Designing a minibinder for a TipAS antibiotic-recognition domain

The target is a TipAS antibiotic-recognition domain-containing protein from the Terrabacteria group.

Target sequence: MVQAQTAQRPVHPPHCEIGGRMGKKSAATKTRRLVEDNERSYGSEARARWGDDAVDASNRLLLGLSESEFERFQALGTQINTELEAAVQRGLDPVGETGKRICGLHREWLGYTWSFYTPEAHRGLAEMYVADERFTAYYDGAVTGCAALLHDAICAWAK

Starting binder sequence: MKNLTKEEKVAILSSLKLSGMSEVLEEILKEEFGFSDEEVEKAFENGNIFRNIMISYFEEKLQ

Every structure and outcome here is a prediction of the interface, and none has been checked by experiment.

What happens with E41→Q, in the binder's third helix? Predicted affinity stays about level. Neither the glutamate nor the glutamine keeps a steady hold on the target, so although the binder settles a little differently, removing the charge seems to cost nothing. The starting design remains the parent sequence, the best so far, on which each new candidate is built.

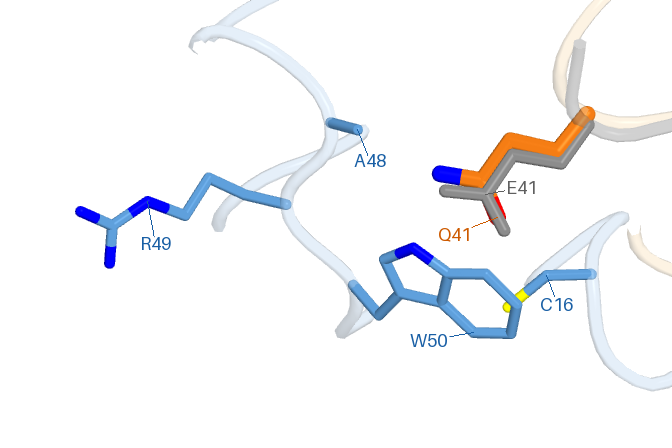
E41→Q near target A48, R49 and W50, with the old side chain in gray, the new one in orange and the target's residues in blue. Each close-up shows one of several predicted models, with close polar atoms joined by dashes; the text goes by what most predictions agree on, which may be fewer bonds.

How does K61→D, in the fourth helix, compare? It falls far behind in the prediction and is dropped. The parent's lysine lies against target A131 and D132, whereas the aspartate candidate cannot be placed on the target with any confidence. A plausible reading is that a long, positive side chain suits the neighborhood of D132, while a short, negative one loses the packing and brings like charges together.

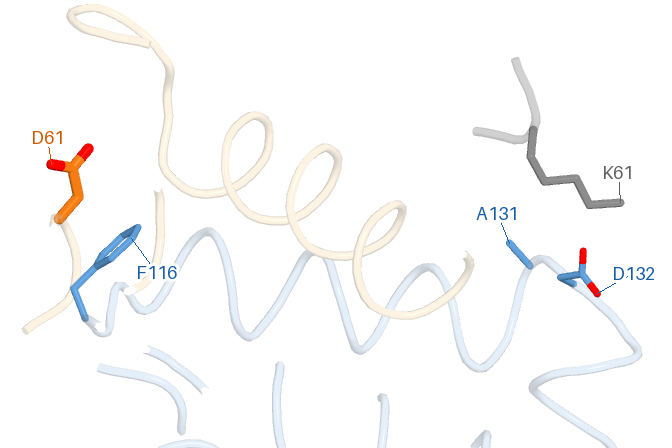
K61→D laid onto the parent's pose, with target F116, A131 and D132.

And I28→T, in the second helix? This candidate is expected to be a much weaker binder, so isoleucine stays. I28 rests on target R134 and F135, and with threonine there is no reliable model of the complex. Both side chains branch close to the backbone, but threonine is smaller and carries a hydroxyl, which probably makes it a poor cover for an aromatic ring.

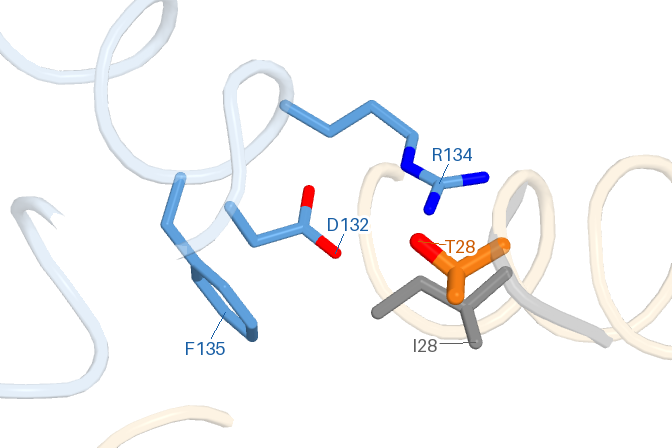
I28→T laid onto the parent's pose, with target D132, R134 and F135.

What does G20→E do in the loop between the first two helices? The prediction is essentially unchanged. Glycine only grazes target Y138, while glutamate, in a shifted pose, packs against that tyrosine and hydrogen bonds to it. Why no gain? Perhaps the new bond only repays the cost of taking a charged group away from water. The edit is not kept.

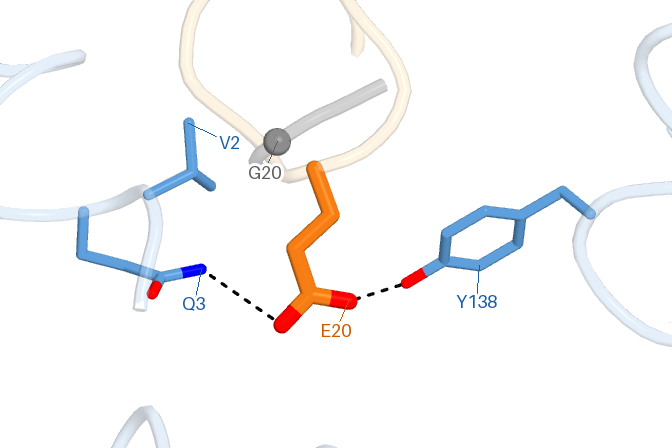
G20→E with target V2, Q3 and Y138.

What about V24→P, in the second helix? It comes out roughly even with the parent sequence, which stands. Proline packs against target R134 and F135 just as valine does. As the pose adjusts, binder L16 reaches target Y129 and binder S19 forms a backbone hydrogen bond with Y138. Proline often disrupts helices, but this position is near the start of one, where its ring is more easily accommodated.

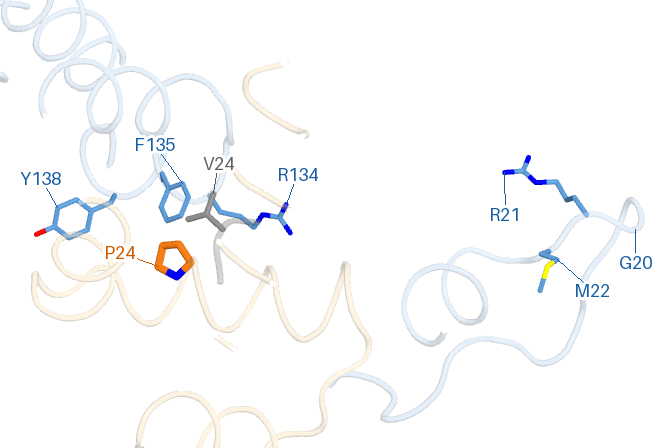
V24→P with target residues including R134, F135 and Y138.

Does F44→Y, in the third helix, make a difference? Hardly any in silico, and it is not adopted. The phenylalanine leans on target S41, but the tyrosine has no lasting contact, and in the altered pose binder E27 meets target R134. The S41 contact may be worth little in this parent, or the new one may offset its loss.

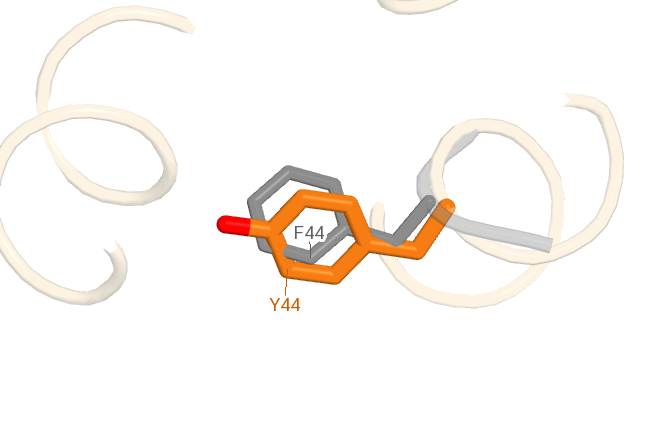
F44→Y, with no target residue close enough to be drawn.

Back in the same helix, how does E41→G fare? Predicted affinity holds about steady, and the parent is retained. The pose moves, but glycine, like glutamate, has no steady partner on the target. Together with the glutamine result, this suggests that the interface asks little of this side chain.

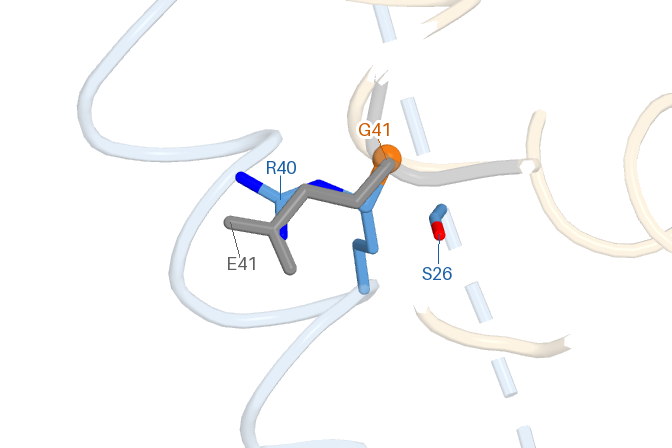
E41→G with target S26 and R40.

What follows from L25→P, in the second helix? The candidate underperforms in silico and is set aside. Leucine only brushes target F135, and proline instead brushes R40. Binder S15 gains packing on target L125, but binder I28 and E32 both stop packing against R134. Sitting one residue deeper into the helix than position 24, this proline may distort the stretch that presents those side chains.

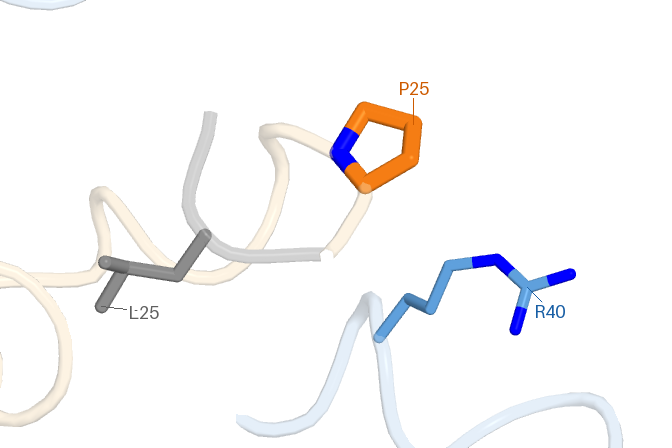
L25→P with target R40.

How about L16→F, in the first helix? It is a poorer predicted binder, so leucine is kept. L16 sits against target L125 and F135, and phenylalanine keeps both while adding M128 and Y129. The pose shifts, bringing binder S15 onto L125 and giving binder S19 a backbone hydrogen bond with Y138. The added contacts do not explain the decline, though the rigid ring may crowd a space that leucine fits comfortably.

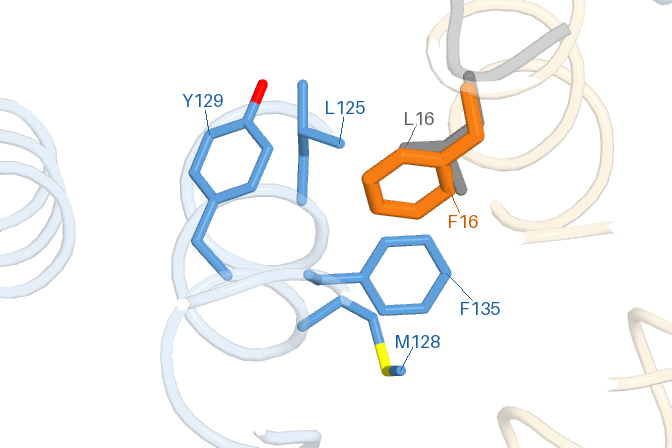
L16→F with target L125, M128, Y129 and F135.

What is the effect of S22→G, early in the second helix? The candidate is neither ahead nor behind to any real degree in the prediction, and it goes no further. Serine makes only glancing contact with target Y42, which disappears with glycine as the binder repositions. So light a touch apparently contributes little.

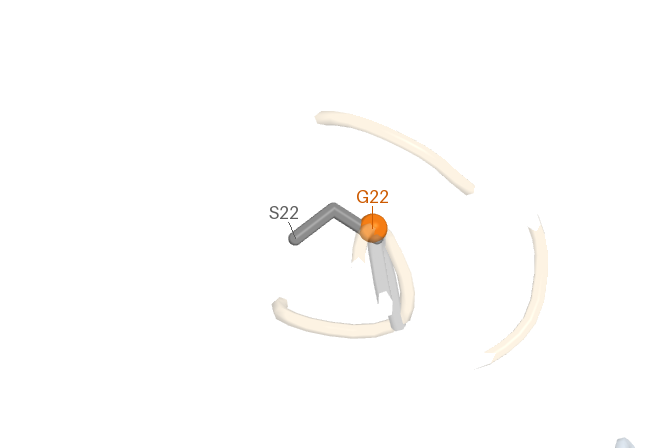
S22→G, with no target residue near enough to be shown.

Returning to the loop, what does G20→Y bring? Predicted affinity falls, and glycine stays. Where glycine skims target Y138, the tyrosine hydrogen bonds to target Q74. In the accompanying shift, binder E27 gains packing on target R134 and binder E32 loses it. Since glutamate is tolerated here, the loop does not strictly need glycine, and the likelier trouble is the bulk of the ring or the pose it encourages.

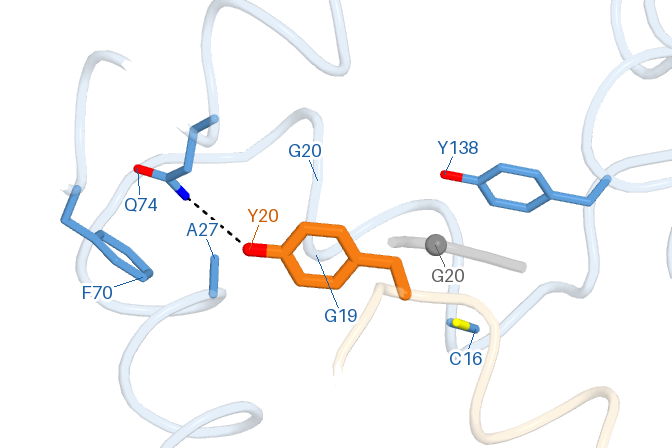
G20→Y with target residues including F70, Q74 and Y138.

Where does E27→F, in the second helix, leave the design? It comes out behind in the prediction and is discarded. The glutamate is only in marginal contact with target R134, yet the phenylalanine candidate yields no trustworthy pose. That contact alone hardly accounts for the result. Possibly the negative charge helps near the arginine, or a large oily ring is ill suited to this edge of the interface.

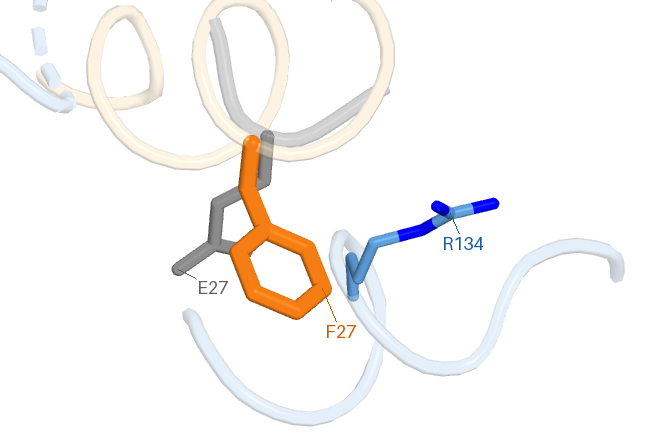
E27→F laid onto the parent's pose, with target R134.

What happens with L18→F, at the end of the first helix? Predicted affinity rises sharply, and this candidate becomes the parent sequence. Leucine scarcely reaches target N59 and T113, whereas phenylalanine packs against N59, L62 and L63. The binder resettles, its S14 gaining a hydrogen bond to the backbone of target T113 and its A11 losing packing on target F116.

Why might the same substitution help here and hurt at position 16? L16 is already well packed, while L18 seems to leave a largely hydrophobic patch uncovered. A broad ring probably pays where there is spare room to fill.

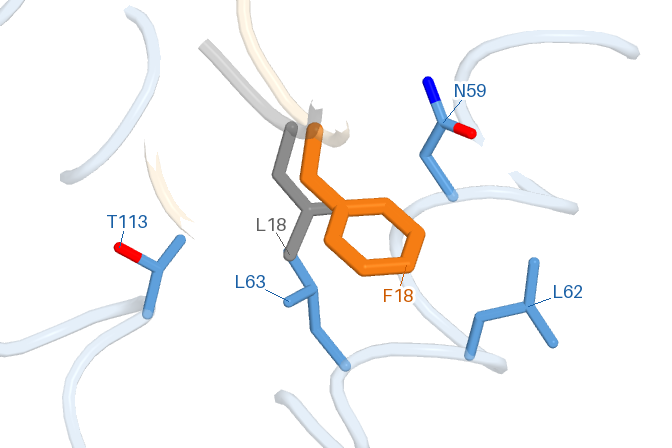
L18→F with target N59, L62, L63 and T113.

With F18 in place, how does E32→Q, in the second helix, do? It performs about as well as its parent in silico and is not carried forward. Glutamate packs on target R134 and forms a salt bridge with it, while glutamine just brushes it. Elsewhere, binder Y57 loses its hydrogen bond to R134 and binder F58 leaves target F135, but binder A11 regains F116 and binder R51 forms a salt bridge with target D37. Binder E41 also approaches the like-charged target E45. These changes may roughly cancel, and the bridge from E32 appears dispensable.

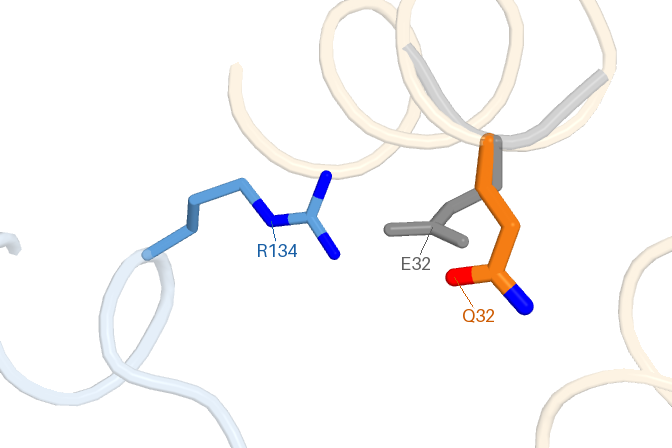
E32→Q with target R134.

And V24→I, nearer the start of that helix? This candidate outperforms the parent sequence in silico and takes its place, keeping F18. Isoleucine preserves valine's packing on target R134 and F135 and extends it to Y138. Binder A11 returns to target F116 and binder F58 leaves F135, but both also happen with E32→Q, which gains nothing. The extra carbon reaching Y138 is therefore the likelier explanation, consistent with proline packing only as valine does and bringing no improvement.

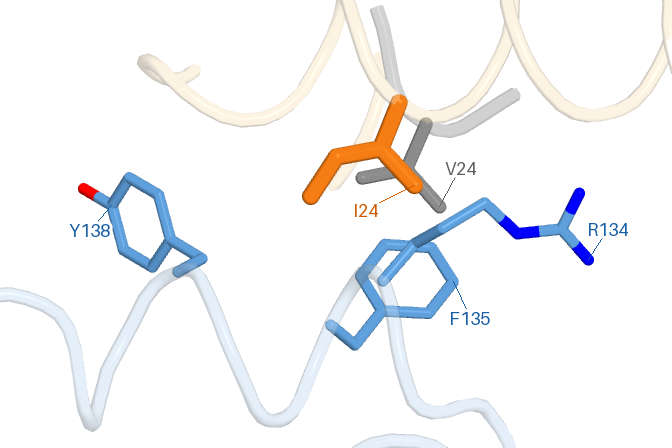
V24→I with target R134, F135 and Y138.

What does the same exchange do in the first helix, as V10→I? Predicted affinity is much the same, so valine remains. The pose shifts, but neither side chain engages the target consistently. An extra carbon presumably has little to offer without a surface to rest against.

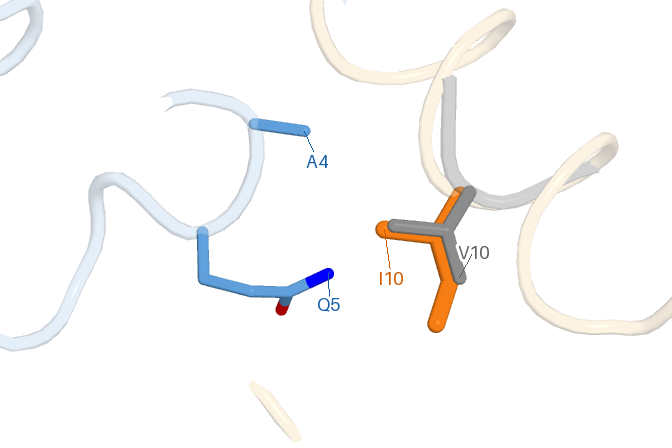
V10→I with target A4 and Q5.

How does S36→D, in the loop after the second helix, turn out? It is about as good a predicted binder as the parent sequence, which is unchanged. Neither serine nor aspartate holds a contact with the target. In the adjusted pose, binder M21 packs on target W109 and binder E32 on R134, without any evident benefit.

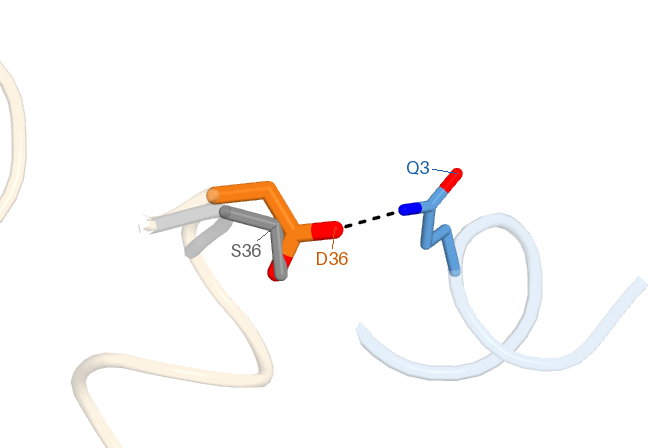
S36→D with target Q3.

What comes of E32→K, back in the second helix? The candidate is expected to be a weaker binder and is not kept. The salt bridge to target R134 gives way to a positive charge beside a positive charge. As the pose changes, binder I28 gains packing on R134 and binder A11 loses F116. Neutral glutamine was tolerated in the previous parent, so repulsion probably matters more here than the missing bridge.

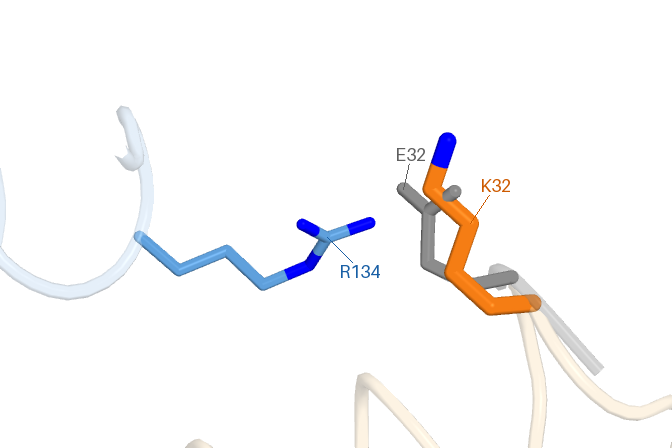
E32→K with target R134.

And what of L16→Q, in the first helix? Predicted affinity drops steeply, and leucine stays. Glutamine still touches target L125 but loses F135. The binder shifts so that its S14 gives up the hydrogen bond to target T113, its F18 leaves N59 and its K61 leaves M128, while its I12 gains M128 and its I28 gains R134. A polar amide is probably costly in such hydrophobic surroundings. With phenylalanine also falling behind, this site seems to select for both oiliness and size.

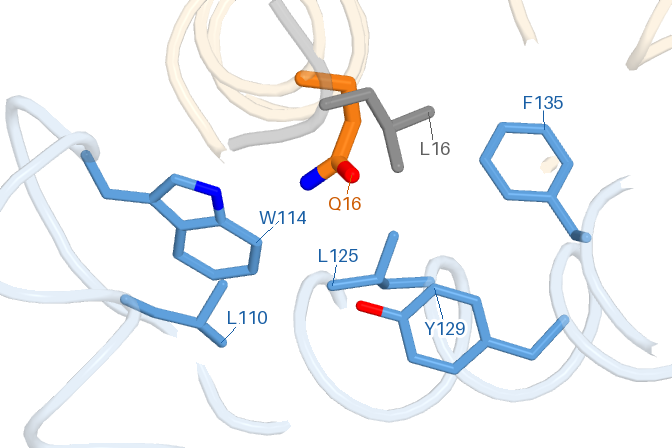
L16→Q with target L110, W114, L125, Y129 and F135.

Which design is best overall? It is the one carrying L18→F and V24→I, which comes out far ahead of the starting design in the prediction and has a confidently modelled interface.

Final binder sequence: MKNLTKEEKVAILSSLKFSGMSEILEEILKEEFGFSDEEVEKAFENGNIFRNIMISYFEEKLQ

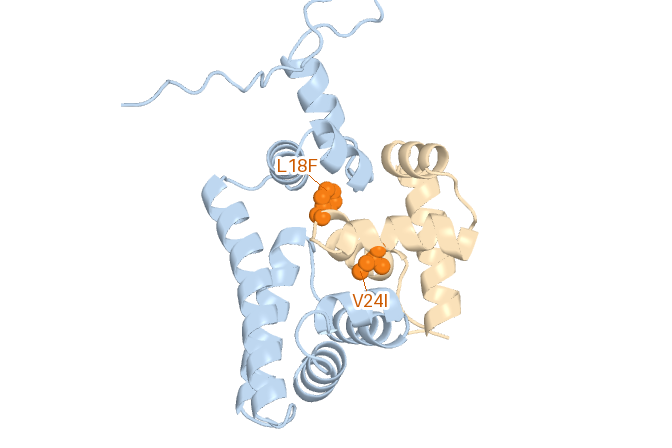
The final complex, with the target in pale blue, the binder in pale orange and the side chains that differ from the start as orange spheres.

So what does this target want from a binder? The predictions favor well-fitted hydrophobic side chains: phenylalanine at binder position 18 against target N59, L62 and L63, leucine at 16 against L125 and F135, isoleucine at 24 reaching Y138, and isoleucine at 28 on F135. In the model, binder I12 and S15 also engage target W114, and binder M21 lies among Y129, F135, Y138 and Y139, though no candidate tests those positions.

Around this core, the predictions favor charges compatible with the target's: lysine at binder position 61 beside D132, glutamate or neutral glutamine at 32 beside R134, and the original glutamate at 27. The edits tried at binder positions 10, 22, 36, 41 and 44 make little difference. The predictions argue against polar replacements at 16 and 28, the aromatic rings tried at 16, 20 and 27, proline at 25, and any charge reversal that sets like against like at target D132 or R134.